Client: My target is a bacterial 3-hydroxyacyl-[acyl-carrier-protein] dehydratase: MLVQKEDIINYIPQRPPMVMIDKVIVAEDKIMRTGLHIEPTNVFVENGRFMPPGLMENIAQTAAARVGFIAKQKNEPVPLGFIGAVKDLEIIQLPEAGTDIETEIHITHEVFNATVVHGRVFQNNILMAQCEMKIFVPTNKN

The starting minibinder is: RIRYDSSDDTLDELIKLFAERLIRNPEKRDQLLPEVSDEQKDALKSGDLEKVAEVVQYLFKYF

Modelled complex:
Amino acid sequence: MLVQKEDIINYIPQRPPMVMIDKVIVAEDKIMRTGLHIEPTNVFVENGRFMPPGLMENIAQTAAARVGFIAKQKNEPVPLGFIGAVKDLEIIQLPEAGTDIETEIHITHEVFNATVVHGRVFQNNILMAQCEMKIFVPTNKN
Amino acid sequence: RIRYDSSDDTLDELIKLFAERLIRNPEKRDQLLPEVSDEQKDALKSGDLEKVAEVVQYLFKYF
């Protein structure tokens, strides 16, 4: 486990109740994999199911964790950014509360302050959802 | 299986979906109050979809 639940807030800018990842499992140059235990009280849970905005945020936070992991290795502050676009969103099944999901992103394109990823959410190695996501990290004069 | 349109509105659709949820579910809305400004608290409590969606958009950035 590369990042444990109690340390995850050091790698992403989100705070409870908006934290939608709770561990980092894989961190490589073009691949990031995270995990989340979906509490029944999670803000995105309705009728025992983790809803589409929660899946979007879980993928986005997996991308944020990659940026944060790189920043921490360089002893730099975790940068801020935002979701610019969500494309080709496919939800096969909404995960149930009380289950664990794992989310993997692959970096498909990276230019200046824009990163394009393909994200996939799994429960027990069964694909639950996927999308393409464009992430922006605003740049200041450096 | 749910497939959303890949148009520019997919992000906006997800923002609005959660905003509508918060309007219908005060318990979930109230979980967010400690993390937002007083002005944003007023927006979340307003019942106005556009105002609530603006706060949701803020919360969906990964800062």
């Amino acid at each position: 486990m590369l990042v444990q639940k109690e340390d995850i807030i050091n790698y992403i800018p989100q705070r409870p109740p908006m934290v939608m990842i709770d561990k980092v499992i894989v961190a490589e140059d073009k691949i990031m994999r995270t995990g989340l235990h979906i509490e029944p009280t999670n803000v995105f849970v309705e009728n025992g199911r983790f809803m589409p905005p929660g899946l979007m945020e879980n993928i986005a936070q997996t991308a944020a964790a990659r940026v944060g992991f790189i920043a921490k290795q360089k002893n730099e502050p975790v940068p801020l950014g935002f979701i610019g676009a969500v494309k080709d969103l496919e939800i096969i099944q909404l995960p149930e509360a009380g289950t664990d999901i794992e989310t993997e992103i692959h970096i498909t394109h990276e230019v200046f302050n824009a990163t394009v990823v393909h994200g996939r959410v799994f429960q027990n190695n069964i694909l639950m959802a996927q999308c393409e996501m464009k992430i922006f990290v605003p740049t200041n004069k450096n | 299986r749910i497939r959303y349109d890949s148009s520019d509105d997919t992000l906006d659709e997800l923002i609005k979906l959660f905003a509508e949820r918060l309007i219908r579910n005060p318990e979930k809305r109230d979980q967010l109050l400690p993390e937002v400004s007083d002005e944003q608290k007023d927006a979340l409590k307003s019942g106005d979809l556009e105002k609530v969606a603006e706060v949701v958009q803020y919360l969906f950035k990964y800062f």

How does it sit?

Consultant: All structures and binding effects here are computed predictions, not laboratory measurements. The binder's opening strand pairs with the backbone of target L89 and I91. Its first helix covers target P52, P53 and M56, its second lies against P17 and V43, and its C-terminal end reaches F44, G81 and F82. Each round mutates the parent, meaning the best design so far.

Client: What does R1S do?

Consultant: R1 forms a salt bridge with target E90. The mutation is computed to be favorable and is kept. Serine rests against target I92 instead, though that hardly explains the gain.

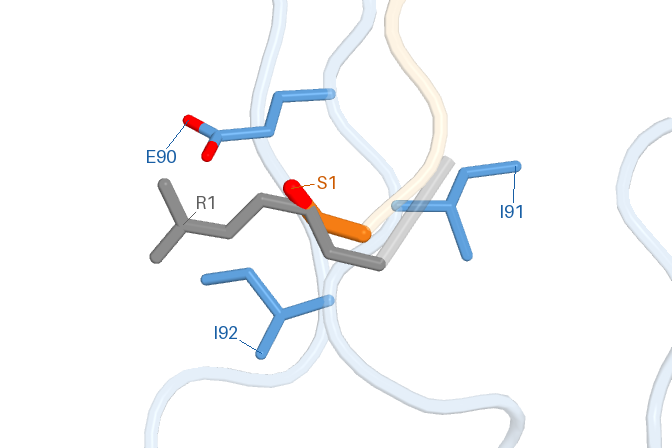
R1S beside target E90, I91 and I92, with the old side chain gray, the new one orange and the target blue. Only one of the repeated predictions is pictured each time, with dashes for its possible hydrogen bonds; the description keeps to bonds found in a majority of the models.

Client: And Y4F with Y62T?

Consultant: Y4 pairs with target L89, while Y62 contacts target A64, L80, G81, F82 and I135. The pair comes out level in the prediction, so the parent stays. F4 holds the pairing and T62 makes little contact, suggesting that ring is dispensable here.

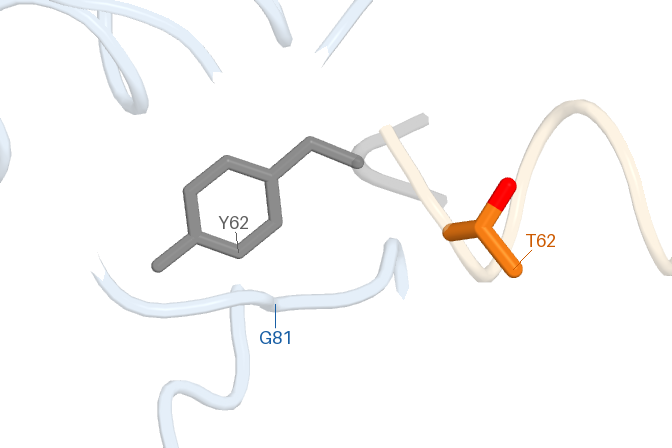
Y62T near target G81, with the old binder overlaid on the new pose.

Client: What about K61E with F63V?

Consultant: K61 grazes target Q14, G81 and F82, and F63 leans on target I83. Together they are computed to be neutral. E61 settles against F82, while V63 only skims the surface.

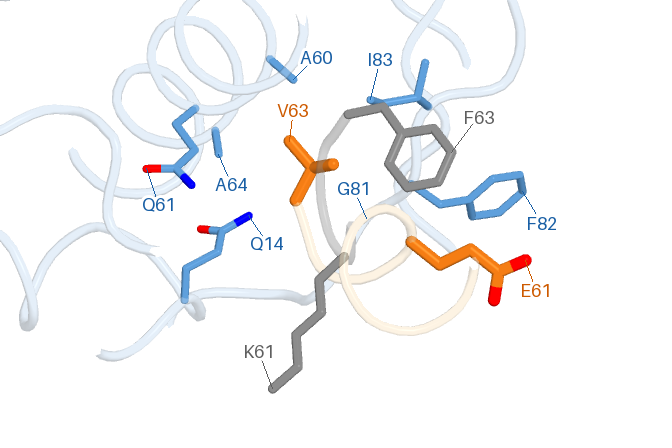
K61E and F63V near target Q14, F82 and I83, with the old binder overlaid on the new pose.

Client: And F63V alone?

Consultant: Replacing the ring that touches target I83 leaves the prediction about unchanged. Valine meets target A60 and F82 and makes a backbone hydrogen bond with G81, perhaps an even trade.

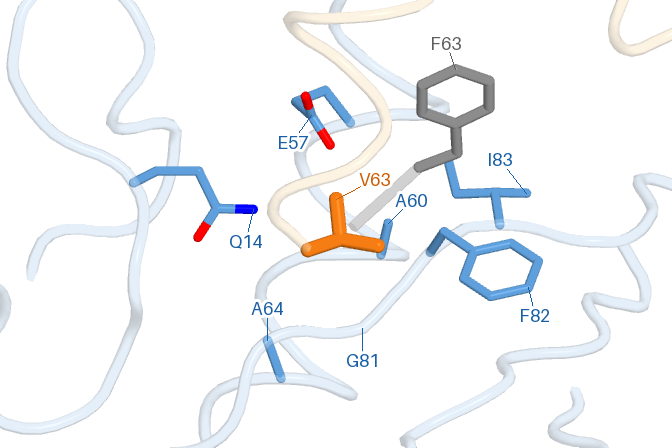
F63V near target A60, G81 and F82, with the old binder overlaid on the new pose.

Client: How does S6Q fare?

Consultant: S6, in a loop, brushes target K87 and D88. The round is a predicted tie. Glutamine hydrogen-bonds to D88, but competition from water may cancel the benefit.

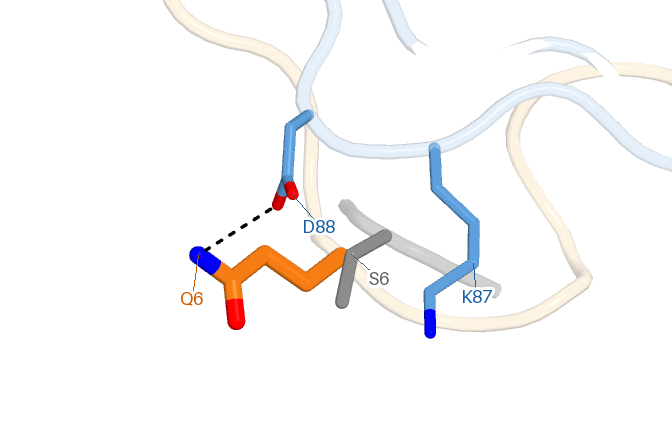
S6Q beside target K87 and D88.

Client: What happens with F60N?

Consultant: F60, in the fourth helix, sits against target M18, F44, M56 and E57. The mutation is computed to be unfavorable. Asparagine makes only glancing contact, probably leaving this largely hydrophobic patch uncovered. A new salt bridge from binder R24 to target E46 does not compensate.

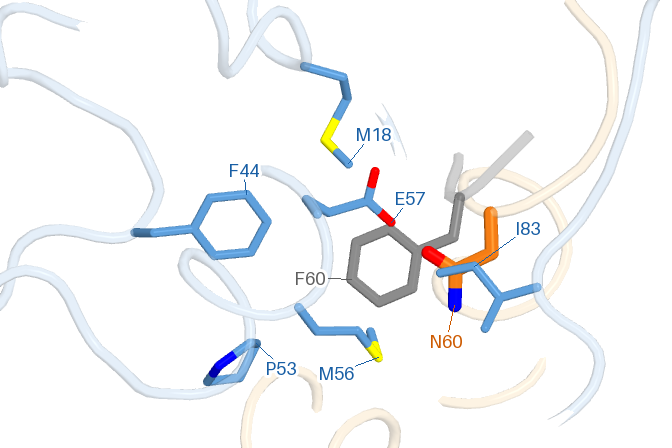
F60N among target M18, F44, M56 and E57.

Client: And Y4F by itself?

Consultant: Y4 lies on target L89 and bonds to its backbone. Removing the hydroxyl is computed to be neutral. Both interactions survive, so the hydroxyl seems unnecessary, although binder Y62 loses touch with target L80.

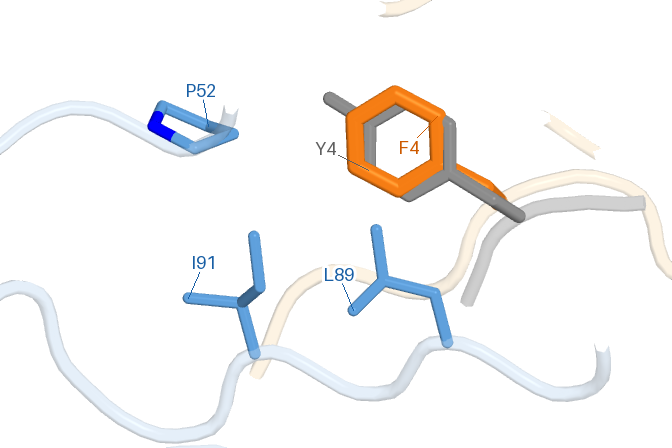
Y4F beside target P52, L89 and I91.

Client: What of T10I with L17I?

Consultant: In the first helix, T10 scarcely reaches target V86 and L89, while L17 covers target P52 and P53. The pair comes out ahead in the prediction and joins the parent. I10 fits against target V86, K87 and L89, and I17 retains P53. Added hydrophobic contact at position 10 may outweigh losses elsewhere, including binder R21's salt bridge, but neither mutation is tested alone.

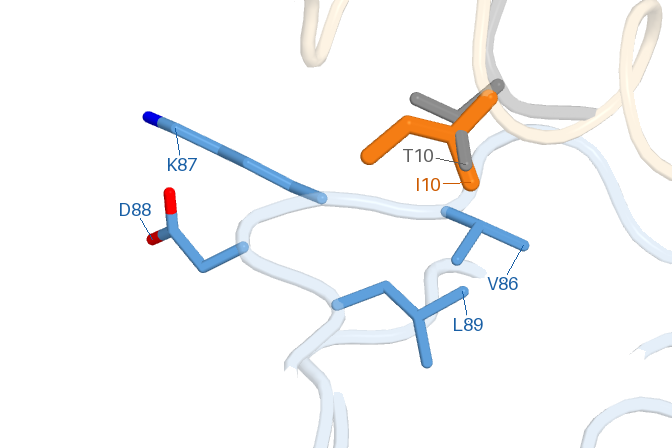
T10I beside target V86, K87 and L89.

Client: How about L32W?

Consultant: L32, in the second helix, nestles against target P17, M18 and V43. This design comes out far behind in the prediction. Tryptophan touches the same residues, but binder F18, E35 and K61 lose contacts. The bulky ring probably pushes the surfaces apart.

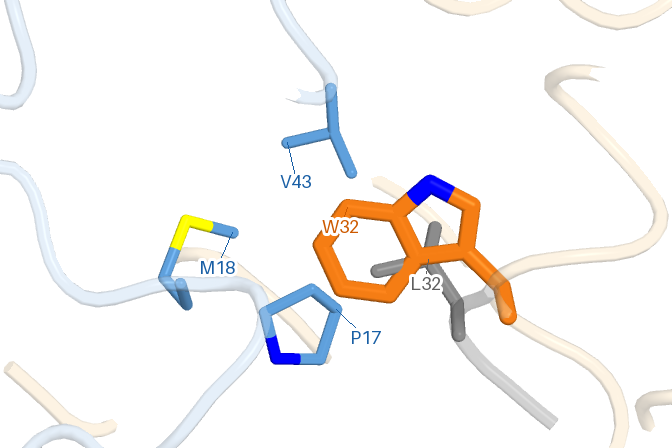
L32W against target P17, M18 and V43.

Client: And F60L with F63V?

Consultant: F60 contacts target M18, F44 and M56. In this parent, F63 touches target Q14, A60, A64, G81, F82 and I135. The combination is computed to be favorable, and both carry forward. L60 meets target F44, M56 and E57. Binder V63 and K61 form backbone hydrogen bonds with target G81 and I83 respectively, and R21's salt bridge returns. Smaller side chains may let the tail lie closer. F63V was neutral on an earlier parent, so the gain could reflect F60L or the combination.

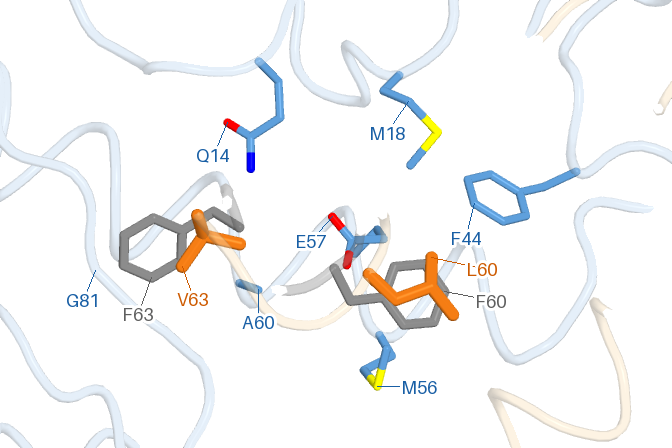
F60L and F63V among target Q14, F44, M56 and G81.

Client: What does L60R do?

Consultant: L60 rests on target F44, M56 and E57. The mutation is computed to be strongly unfavorable. Arginine gains a salt bridge with E57 but gives up F44 and M56. As with asparagine, a polar group seems a poor substitute for hydrophobic cover.

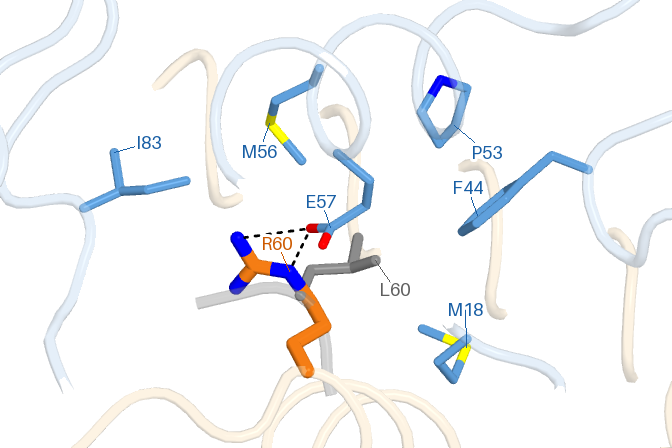
L60R near target F44, M56 and E57.

Client: And V63I?

Consultant: V63 touches target Q14, F82, I83 and I135 and bonds to G81. The prediction comes out even. Isoleucine adds target A60 and A64, but valine apparently fills enough of the site.

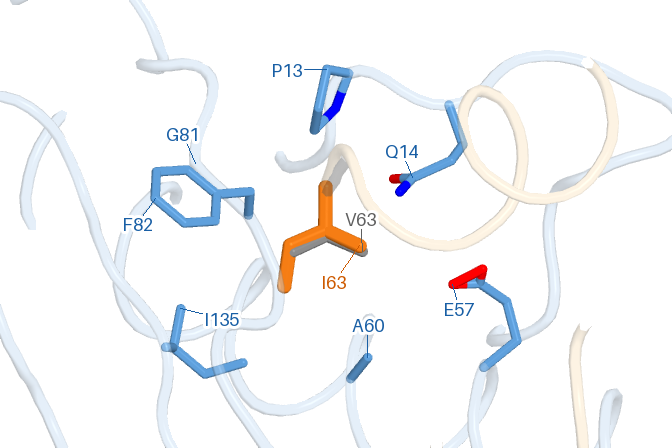
V63I among target Q14, A60, G81, F82 and I135.

Client: How do Y4I and L59W fare together?

Consultant: Y4 pairs with target L89, and L59 contacts target M18. They come out behind in the prediction. I4 preserves the pairing, W59 only grazes target M18 and E57, and binder D5 approaches the like-charged target D88. Poor fit or repulsion could contribute, and either mutation could be responsible.

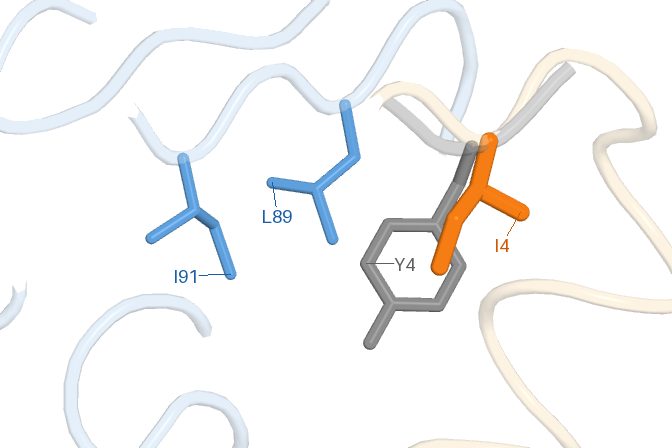
Y4I beside target L89 and I91.

Client: What about E35T with L60M?

Consultant: E35 skims target R15, P16 and P17, while L60 covers target F44, M56 and E57. The pair is computed to be neutral. T35 remains peripheral, and methionine keeps leucine's contacts while adding target P53, suggesting another flexible hydrophobic residue can serve.

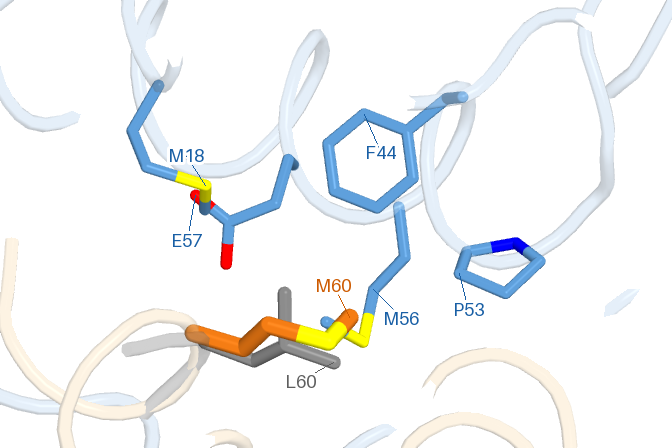
L60M among target F44, P53, M56 and E57.

Client: And R3K?

Consultant: R3, on the strand, lightly touches target L89 and E90. Lysine ties with the parent in the prediction. It lies against E90 and keeps the positive charge, plausibly too similar to matter.

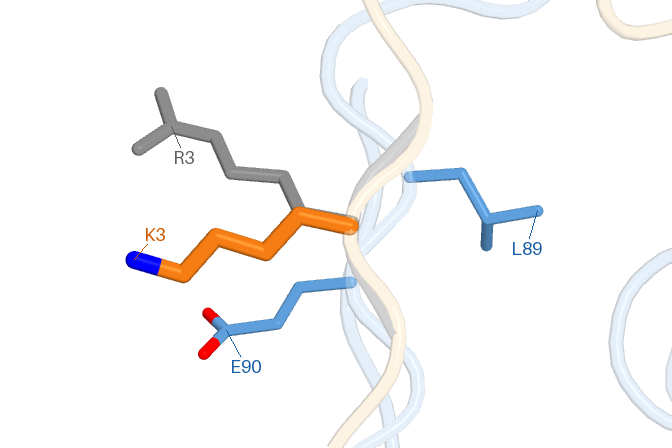
R3K beside target L89 and E90.

Client: What happens with L11I?

Consultant: L11, in the first helix, presses on target M56. The swap is computed to be neutral. Isoleucine contacts target A85 and V86 instead, apparently exchanging comparable hydrophobic surfaces.

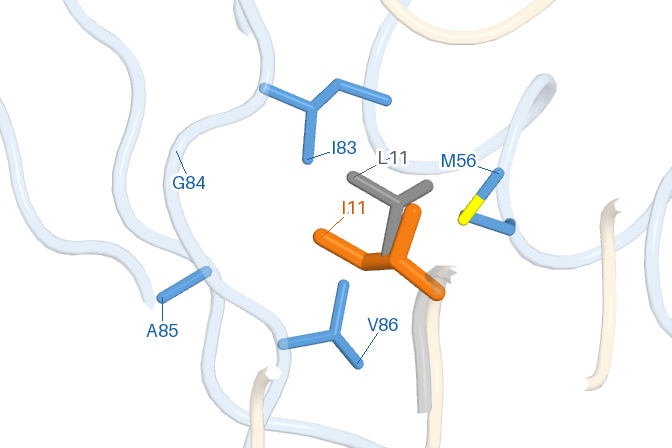
L11I near target M56, A85 and V86.

Client: How about R21L?

Consultant: R21 forms a salt bridge with target E46 and a hydrogen bond to V45's backbone. Leucine comes out ahead in the prediction and is kept. It lies against target F44, E46 and M51. Binder N25 now bonds to E46, and binder K28 trades the backbone of target T41 for P40 and V45. The likely benefit is hydrophobic packing, with neighbors taking over the polar bonds.

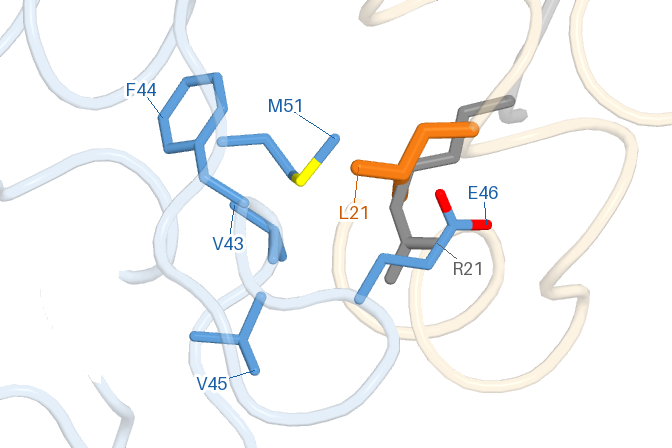
R21L among target F44, V45, E46 and M51.

Client: And R3I?

Consultant: R3 now makes a salt bridge with target E90. The mutation comes out level in the prediction, so arginine stays. Isoleucine still touches E90, suggesting the charge pairing adds little.

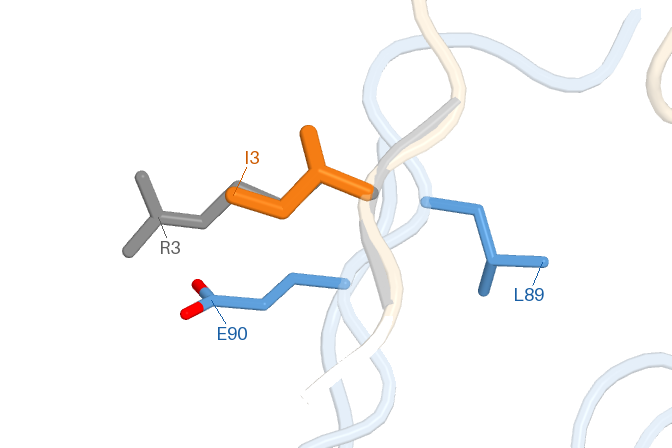
R3I beside target L89 and E90.

Client: Which design is best overall?

Consultant: The one carrying R1S, T10I, L17I, R21L, F60L and F63V comes out far ahead of the start in the prediction, with a confidently modelled interface: SIRYDSSDDILDELIKIFAELLIRNPEKRDQLLPEVSDEQKDALKSGDLEKVAEVVQYLLKYV

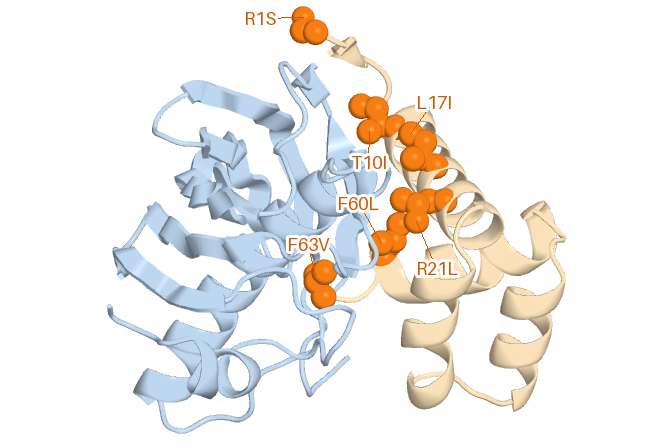
The final complex, with the target pale blue, the binder pale orange and the mutated side chains as orange spheres.

Client: What does this target want from a binder?

Consultant: The predictions favor a hydrophobic center with backbone pairing at both ends. Binder positions 2 and 4 pair with target I91 and L89, and positions 61 and 63 with target I83 and G81. Between them, aliphatic side chains at binder 10, 11, 14, 17 and 21, together with F18, cover the surface around target F44, P53, M56 and L89. Binder N25, K28 and Q31 supply hydrogen bonds alongside.

Position 60 does best with leucine or methionine, position 63 accepts valine or isoleucine, and position 32 prefers leucine to tryptophan. The predictions argue against polar or charged residues at 60, great bulk at 32, and Y4I combined with L59W. Salt bridges from positions 1, 3 and 21 appear expendable, and gaining one at 60 does not repay the loss of hydrophobic contact.